Editing a minibinder against an oomycete FeS cluster biogenesis protein

A phenylalanine projected from a strand of the target, an FeS cluster biogenesis domain-containing protein from Oomycota. It shared the modelled binding site with another phenylalanine on a helix and a spread of acidic side chains, and facing them was a helical minibinder of 70 residues. All structures were computed, and each change in binding reflected a prediction of the variant's interface rather than a measurement.

The target sequence was: MLRSIACGLSRAARPARRHFSSDLNLPDIIITRDAVKQLNKLNATANPKQYLRVAVEGGGCSGFQYVLTLEHGTREEDDQAFEKDGAEVVVDATSMEFLKGSTVDFVQELIRSSFSVINNPNAVSGCGCGTSFELKE

The starting binder sequence was: SRLRIMRYLLMAGYKEELKKFMRKFRKKYGDKNEEKFMKYLYRLEDAAKKGDKEAFKKEVKKVIDEIENQ

The predicted pose of the binder on its target:
Amino acid sequence: MLRSIACGLSRAARPARRHFSSDLNLPDIIITRDAVKQLNKLNATANPKQYLRVAVEGGGCSGFQYVLTLEHGTREEDDQAFEKDGAEVVVDATSMEFLKGSTVDFVQELIRSSFSVINNPNAVSGCGCGTSFELKE
Amino acid sequence: SRLRIMRYLLMAGYKEELKKFMRKFRKKYGDKNEEKFMKYLYRLEDAAKKGDKEAFKKEVKKVIDEIENQ
Repeated sequence: MLRSIACGLSRAARPARRHFSSDLNLPDIIITRDAVKQLNKLNATANPKQYLRVAVEGGGCSGFQYVLTLEHGTREEDDQAFEKDGAEVVVDATSMEFLKGSTVDFVQELIRSSFSVINNPNAVSGCGCGTSFELKE
Repeated sequence: SRLRIMRYLLMAGYKEELKKFMRKFRKKYGDKNEEKFMKYLYRLEDAAKKGDKEAFKKEVKKVIDEIENQ
């Protein structure tokens, strides 16, 4: 009997979380092209490969702040990872509750450049320093 | 309304305790049983409002023990 290539489509057809209408449900983290470029640039000279950890911590002008850290190999089992074009952002499960639908960007200014969180649906406004925010009611 | 309580716990300096609680709850019940999750969150909020950090940590430990023993 000649073999045929059997496909296990029924199991493999399960939709991925990001694939399944993520924009309408706002559960994902969006990564801008500028953030992807910078992460890939940093990883061109980094060994091992790094991801960007994004966390929400207490503190800052409005009671909360974003903490963005380059890491490798320290993920926890319940961390969520988001990938775009080779760049990876990792968010702990608690912080994810506050960051759903947010965008990770990279801002290039004359004096400094930094990764930042923008367009957070759960944030009202910060103190103007760019790293603090206040939660919507 | 889980964000309101979680926000309060983060501002009070209890992120690590909240992370541990959420991890243990998710391990036991997955993403199910929102009612029980919220009952525990209210309990943690009430404990945190008393302002005694050691009492709050004891309450978190008690909640985690209840989760693991059910």

On the binder's first helix, Leu3, Met6, Arg7, Leu10 and Met11 covered the region around target Phe64 and Phe98, while Arg2 paired with target Glu97. On the second helix, Leu18 and Met22 rested against target Thr94, and Lys15, Lys19, Arg23 and Arg26 met target carboxylates. Each mutant was made from, and compared with, the best design up to that point, called the parent sequence.

Lys15Arg, applied to the starting binder, yielded a much looser predicted binder. The lysine had formed salt bridges with target Glu57 and Asp92 and hydrogen bonds to Ser95 and the backbone of Val56. Arginine kept these and lost only the contact with target Thr94, so the contacts hardly explained so large a drop. Possibly the site suited a compact ammonium group better than a broad, flat guanidinium.

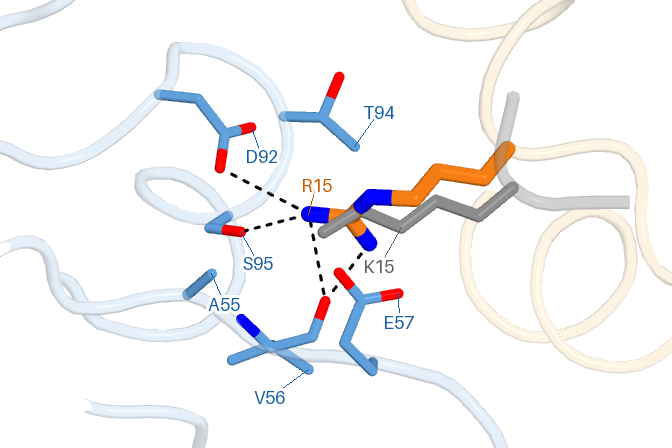
Binder edit Lys15Arg, with the old side chain in gray, the new one in orange, and target residues including Val56, Glu57, Asp92 and Ser95 in blue. These views use one predicted model apiece and draw its polar contacts as dashes; only those that persist from model to model count as bonds in the text.

The mutant carrying Leu3Gln, Met6Ala, Arg7Ser and Arg26Glu was predicted to bind far less tightly than the parent sequence. It could not be placed reliably on the target. The edits withdrew nonpolar surface from target Phe64 and Phe98 and put an acid where Arg26 had paired with target Asp78, and any of them could have contributed.

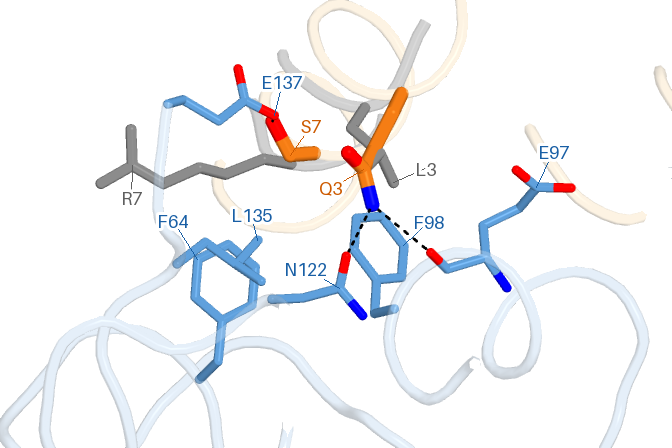
Binder edits Leu3Gln and Arg7Ser, with target Phe64, Glu97, Phe98 and Leu135.

Together, Arg2Val and Arg7Glu greatly weakened the modelled interaction. Val2 lost the salt bridge to target Glu97 and found no lasting partner, while Glu7 still lay against target Phe64 and Leu135. Removing positive charges and adding a negative one probably suited this acidic site poorly, although the two effects could not be separated.

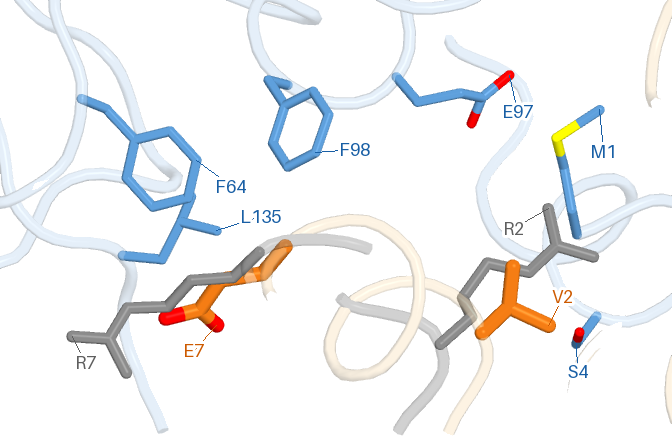
Binder edits Arg7Glu and Arg2Val, with target Phe64, Glu97, Phe98 and Leu135.

Applying Leu10Ile, Lys15Ala, Leu18Asp and Arg23Tyr gave a binder expected to be far looser. Its position on the target was uncertain, leaving only the old contacts as a guide. Alanine could not supply the polar network of Lys15, aspartate put a charge where leucine had met target Thr94, and tyrosine could not form salt bridges with target Glu76 and Asp78.

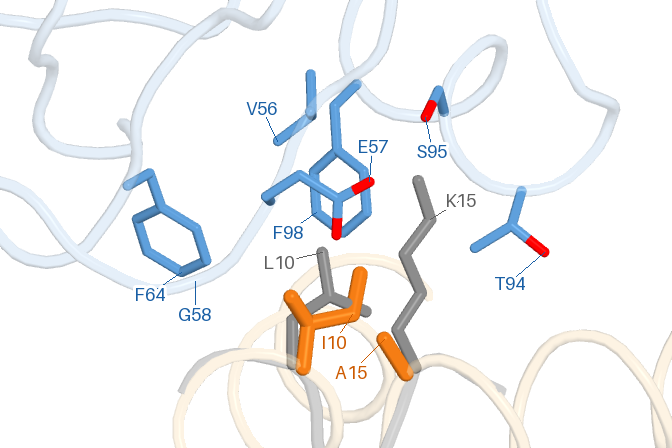
Binder edits Leu10Ile and Lys15Ala, superimposed on the parent's pose, with target Val56, Glu57, Phe64 and Phe98.

The Met11Lys mutant was computed to bind about as tightly as the parent sequence. Lysine lay against target Phe64 as methionine had, presumably through its methylene groups, and binder Arg7 gained contacts with target Phe98 and Glu137. The position appeared to tolerate a charged tip on a long side chain, but the edit was not kept.

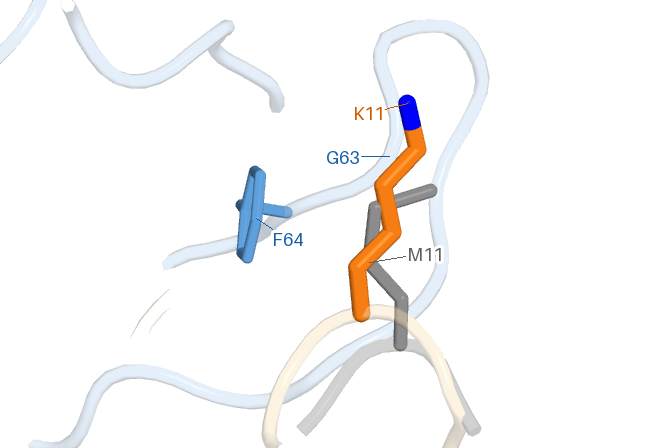
Binder edit Met11Lys, with target Gly63 and Phe64.

The combined effect of Arg2Trp, Leu3Phe, Met22Phe and Arg23Asn was to weaken the predicted interaction severely. No dependable arrangement of the complex emerged. The edits removed the charges that had paired with target Glu97, Glu76 and Asp78, and the added aromatic bulk apparently offered no adequate substitute.

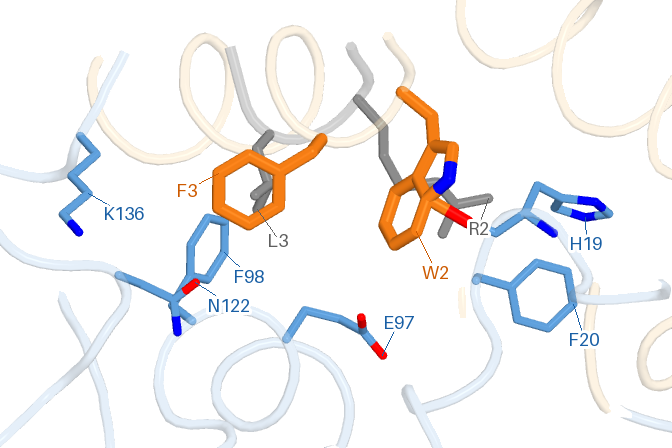
Binder edits Leu3Phe and Arg2Trp, with target Glu97, Phe98, Asn122 and Lys136.

Met22Gln yielded a binder roughly equivalent to the parent sequence in predicted affinity. Glutamine preserved the contact with target Thr94 and added a hydrogen bond to it. Such a bond often gains little at a protein surface, because it replaces bonds to water. Methionine was retained.

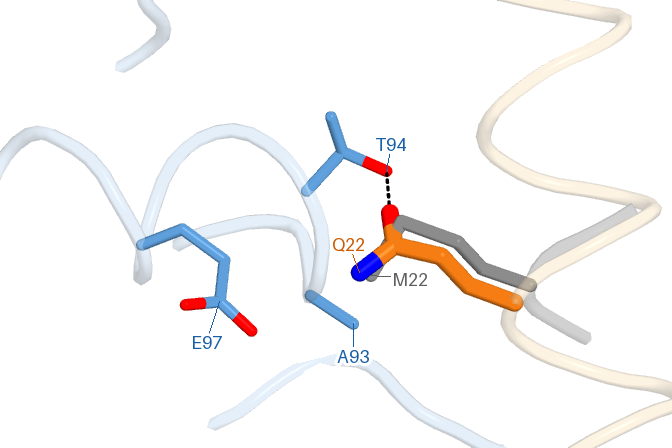
Binder edit Met22Gln, with target Ala93, Thr94 and Glu97.

With Leu3Tyr, Arg7Met, Lys15Leu and Arg23Lys, the modelled complex held together far less tightly. The new contacts could not be assigned with confidence. Leucine had no polar group to offer target Glu57, Asp92 or Ser95, which made the loss of Lys15 a plausible cause, though the other edits may have shared in it.

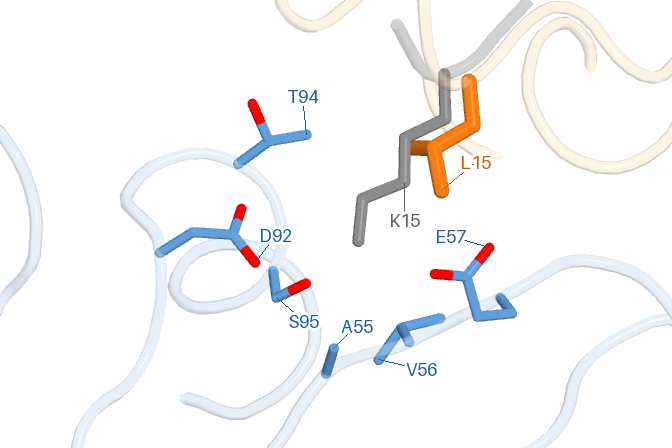
Binder edit Lys15Leu, with target Val56, Glu57, Asp92 and Ser95.

Pairing Arg2Glu with Arg26Lys sharply weakened the computed interaction. The arginines had formed salt bridges with target Glu97 and Asp78, respectively, and neither replacement stayed in touch with the target. Glutamate may have been repelled, while lysine, despite keeping the charge, may have lacked the reach.

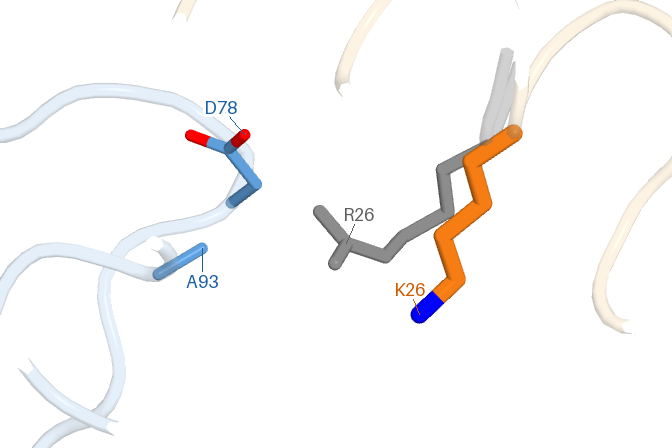
Binder edit Arg26Lys, with target Asp78 and Ala93.

Arg7Ala, applied to the still unchanged parent sequence, yielded a tighter predicted binder. Arginine had lain against target Phe64 and Leu135 without a salt bridge, whereas alanine touched Phe64 and Phe98. Binder Leu3 also reached target Asn122, and binder Met6 reached target Thr94. A methyl group probably let the helix settle more snugly against the aromatic rings. This mutant became the parent sequence.

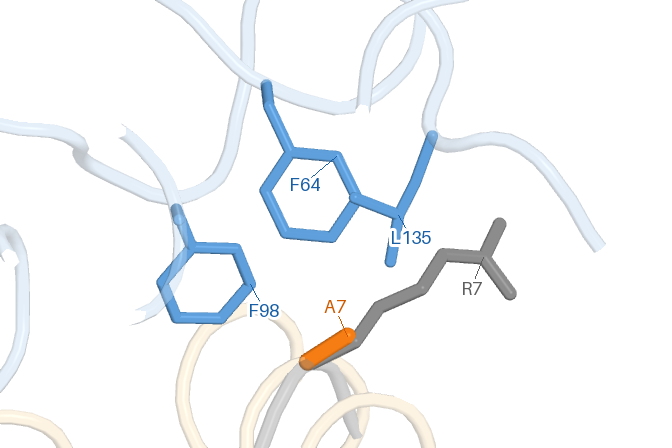
Binder edit Arg7Ala, with the old binder superimposed on the new pose beside target Phe64, Phe98 and Leu135.

The mutant adding Leu3Arg and Met22Arg was predicted to bind more tightly than the parent sequence. Arg3 exchanged leucine's packing, including that on target Phe98 and Leu135, for hydrogen bonds to target Asn122 and the Glu97 backbone. Where Met22 had simply touched target Thr94, Arg22 hydrogen bonded to it and to the Ala93 backbone, and formed a salt bridge with Glu97. These gains seemingly outweighed the loss of binder Arg2's bridge to Glu97 and binder Met6's contacts with Thr94 and Phe98. Both edits were carried forward.

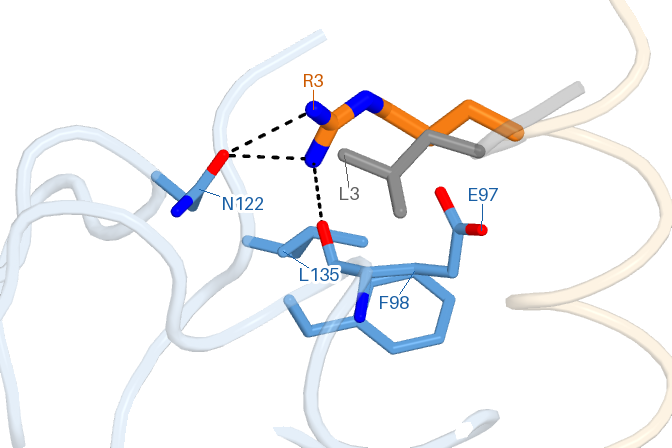
Binder edit Leu3Arg, with target Glu97, Phe98, Asn122 and Leu135.

The effect of Arg23Asn was to weaken the predicted interaction greatly. Arginine had bridged to Glu76 and Asp78 in a target loop, but the short, neutral asparagine only grazed Asp78. Binder Lys19 also lost its contact with target Asp92, and new packing elsewhere did not compensate. The acidic loop appeared to need a positive partner within reach.

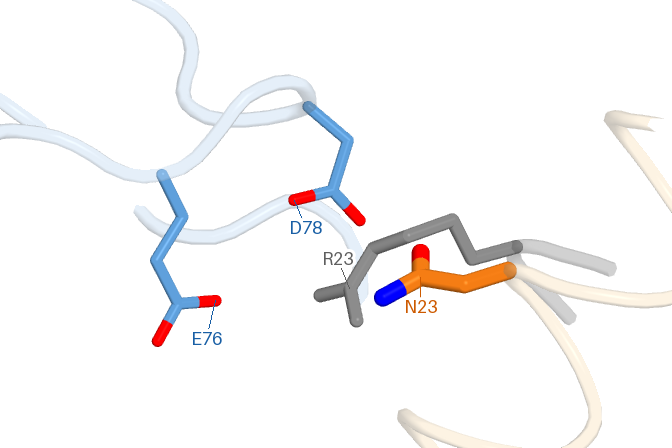
Binder edit Arg23Asn, with target Glu76 and Asp78.

The reversion Arg22Met gave a binder expected to be looser. Methionine barely reached target Thr94 and lost the hydrogen bonds and the salt bridge to target Glu97. Because Arg3 remained in place, this comparison isolated a contribution from Arg22, which stayed in the parent sequence.

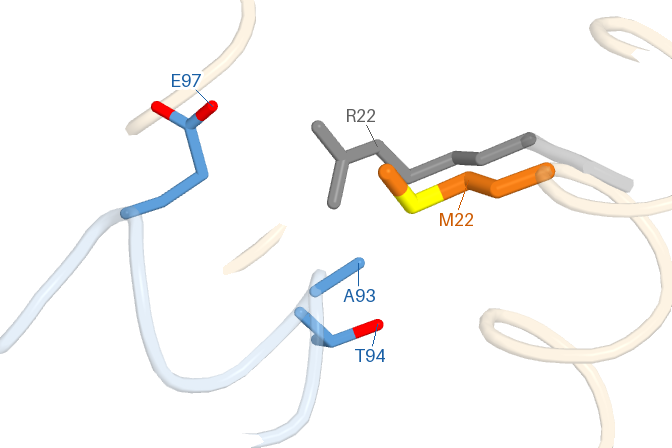
Binder edit Arg22Met, with target Ala93, Thr94 and Glu97.

The complex with the Lys19Arg mutant was modelled as about equal in strength to that of the parent sequence. Lysine had rested against target Asp92, while arginine formed salt bridges with target Asp79 and Asp92 and touched Thr94. Binder Arg23, however, lost its bridge to target Glu76, perhaps cancelling the gain. The parent sequence stayed as it was.

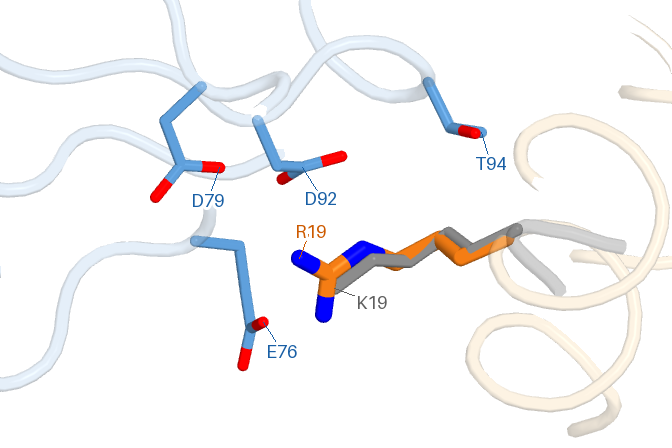
Binder edit Lys19Arg, with target Glu76, Asp79, Asp92 and Thr94.

Arg22Lys weakened the computed interaction by a wide margin. Lysine kept the salt bridge to target Glu97 but lost the hydrogen bonds to Thr94 and the Ala93 backbone. Charge alone thus seemed insufficient at a spot where a guanidinium could donate in several directions. The contacts did not explain why lysine fared worse than methionine.

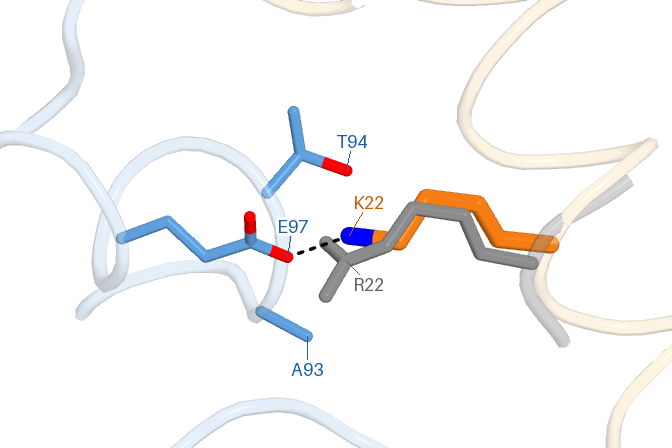
Binder edit Arg22Lys, with target Ala93, Thr94 and Glu97.

Introducing Met6Phe, Leu10Ile, Lys15Gly and Arg22Ile yielded a far looser predicted binder. Phe6 added contact with target Phe98, and Ile10 still touched target Phe64 and Phe98. Gly15, in contrast, made no lasting contact, and Ile22 only brushed target Thr94. Nonpolar packing apparently could not make up for the lost polar networks, and glycine may also have destabilized the helix.

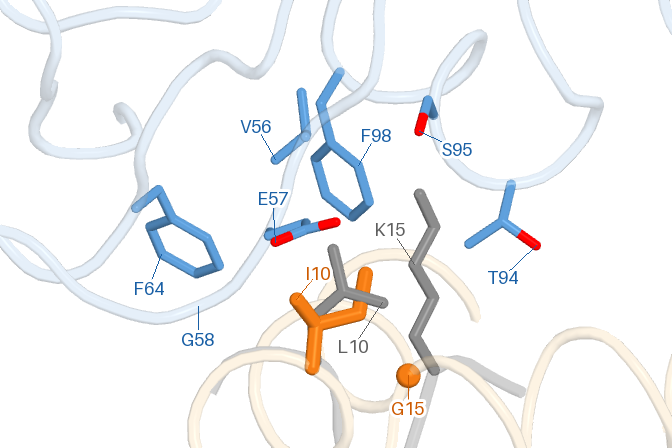
Binder edits Leu10Ile and Lys15Gly, with target Glu57, Phe64, Ser95 and Phe98.

The mutant combining Lys15Gln, Leu18Ala, Arg22Lys and Arg23Ala was expected to bind much less tightly than the parent sequence. Gln15 touched target Glu57 without any of lysine's polar bonds, and Ala18 and Ala23 scarcely reached target Thr94 and Asp78. Lys22 again paired with target Glu97 but lacked arginine's hydrogen bonds. Since that edit had been very costly alone, the cost of the others remained unknown.

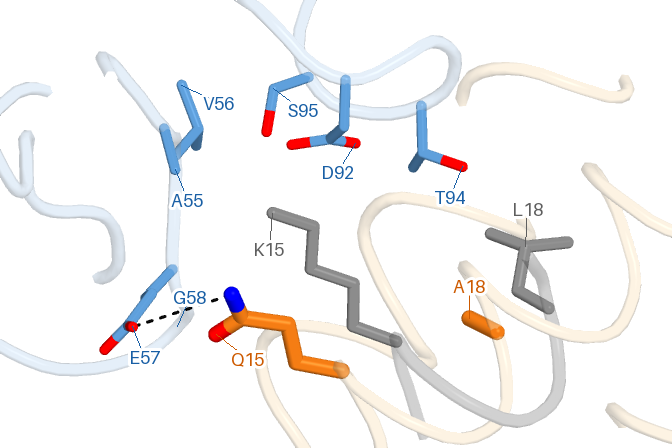
Binder edits Lys15Gln and Leu18Ala, with target Glu57, Asp92, Thr94 and Ser95.

Taken together, Glu16Lys, Lys19Arg, Lys27Arg and Lys58Arg strengthened the predicted interaction. Arg19 went beyond lysine's contact with target Asp92 to form salt bridges with Asp78, Asp79 and Asp92, despite lying near the like charge of target Arg53. Arg27 paired with target Glu77, where Lys27 had had no regular partner, while binder Arg23 gave up its bridges to target Glu76 and Asp78. Binder positions 16 and 58 made no persistent contact before or after, although Glu16Lys may have improved long-range attraction. Lys19Arg alone had made little difference, so the gain belonged to the combination, and all four edits were kept.

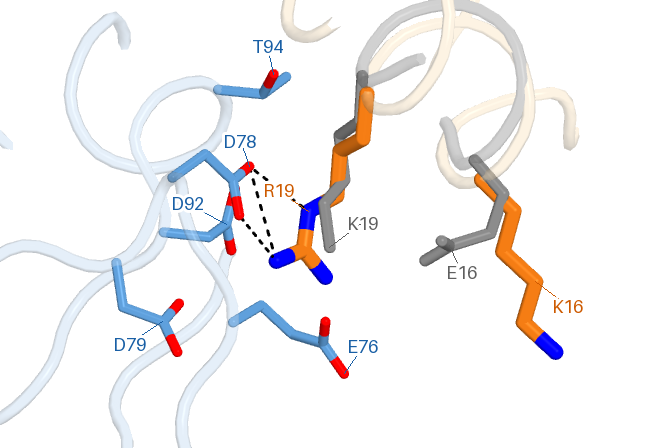
Binder edits Lys19Arg and Glu16Lys, with target Glu76, Asp78, Asp79 and Asp92.

This mutant was the best design overall, with a confidently modelled interface and far stronger predicted binding than the start. It carried Leu3Arg, Arg7Ala, Glu16Lys, Lys19Arg, Met22Arg, Lys27Arg and Lys58Arg.

Its sequence was: SRRRIMAYLLMAGYKKELRKFRRKFRRKYGDKNEEKFMKYLYRLEDAAKKGDKEAFKREVKKVIDEIENQ

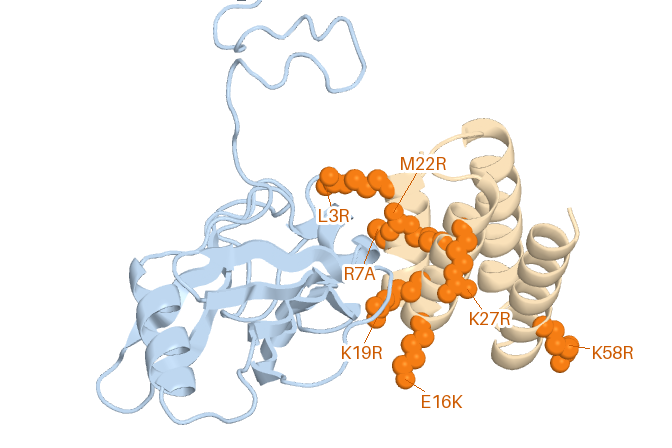
The whole final complex, with the target in pale blue, the binder in pale orange, and side chains that differ from the start as orange spheres.

The predictions favored a binder with a nonpolar patch on its first helix and a basic face on its second. Over target Phe64 and Phe98, they preferred a small alanine at binder position 7, alongside Leu10 and a long side chain at 11, either methionine or lysine. Binder Arg3 ended up hydrogen bonded to target Asn122 and the Lys136 backbone, though its benefit was never isolated. On the second helix, they favored lysine at 15, among target Val56, Glu57, Asp92 and Ser95, and arginine at 22, against target Ala93, Thr94 and Glu97, with binder Leu18 lying between them on Thr94. Arginines at 19, 23 and 27 together served the target's acidic stretch from Glu77 to Asp79. The changes to avoid were exchanging lysine and arginine at 15 or 22, putting a short neutral residue at 23, and combinations that stripped positive charge from the binding face or added acids to it.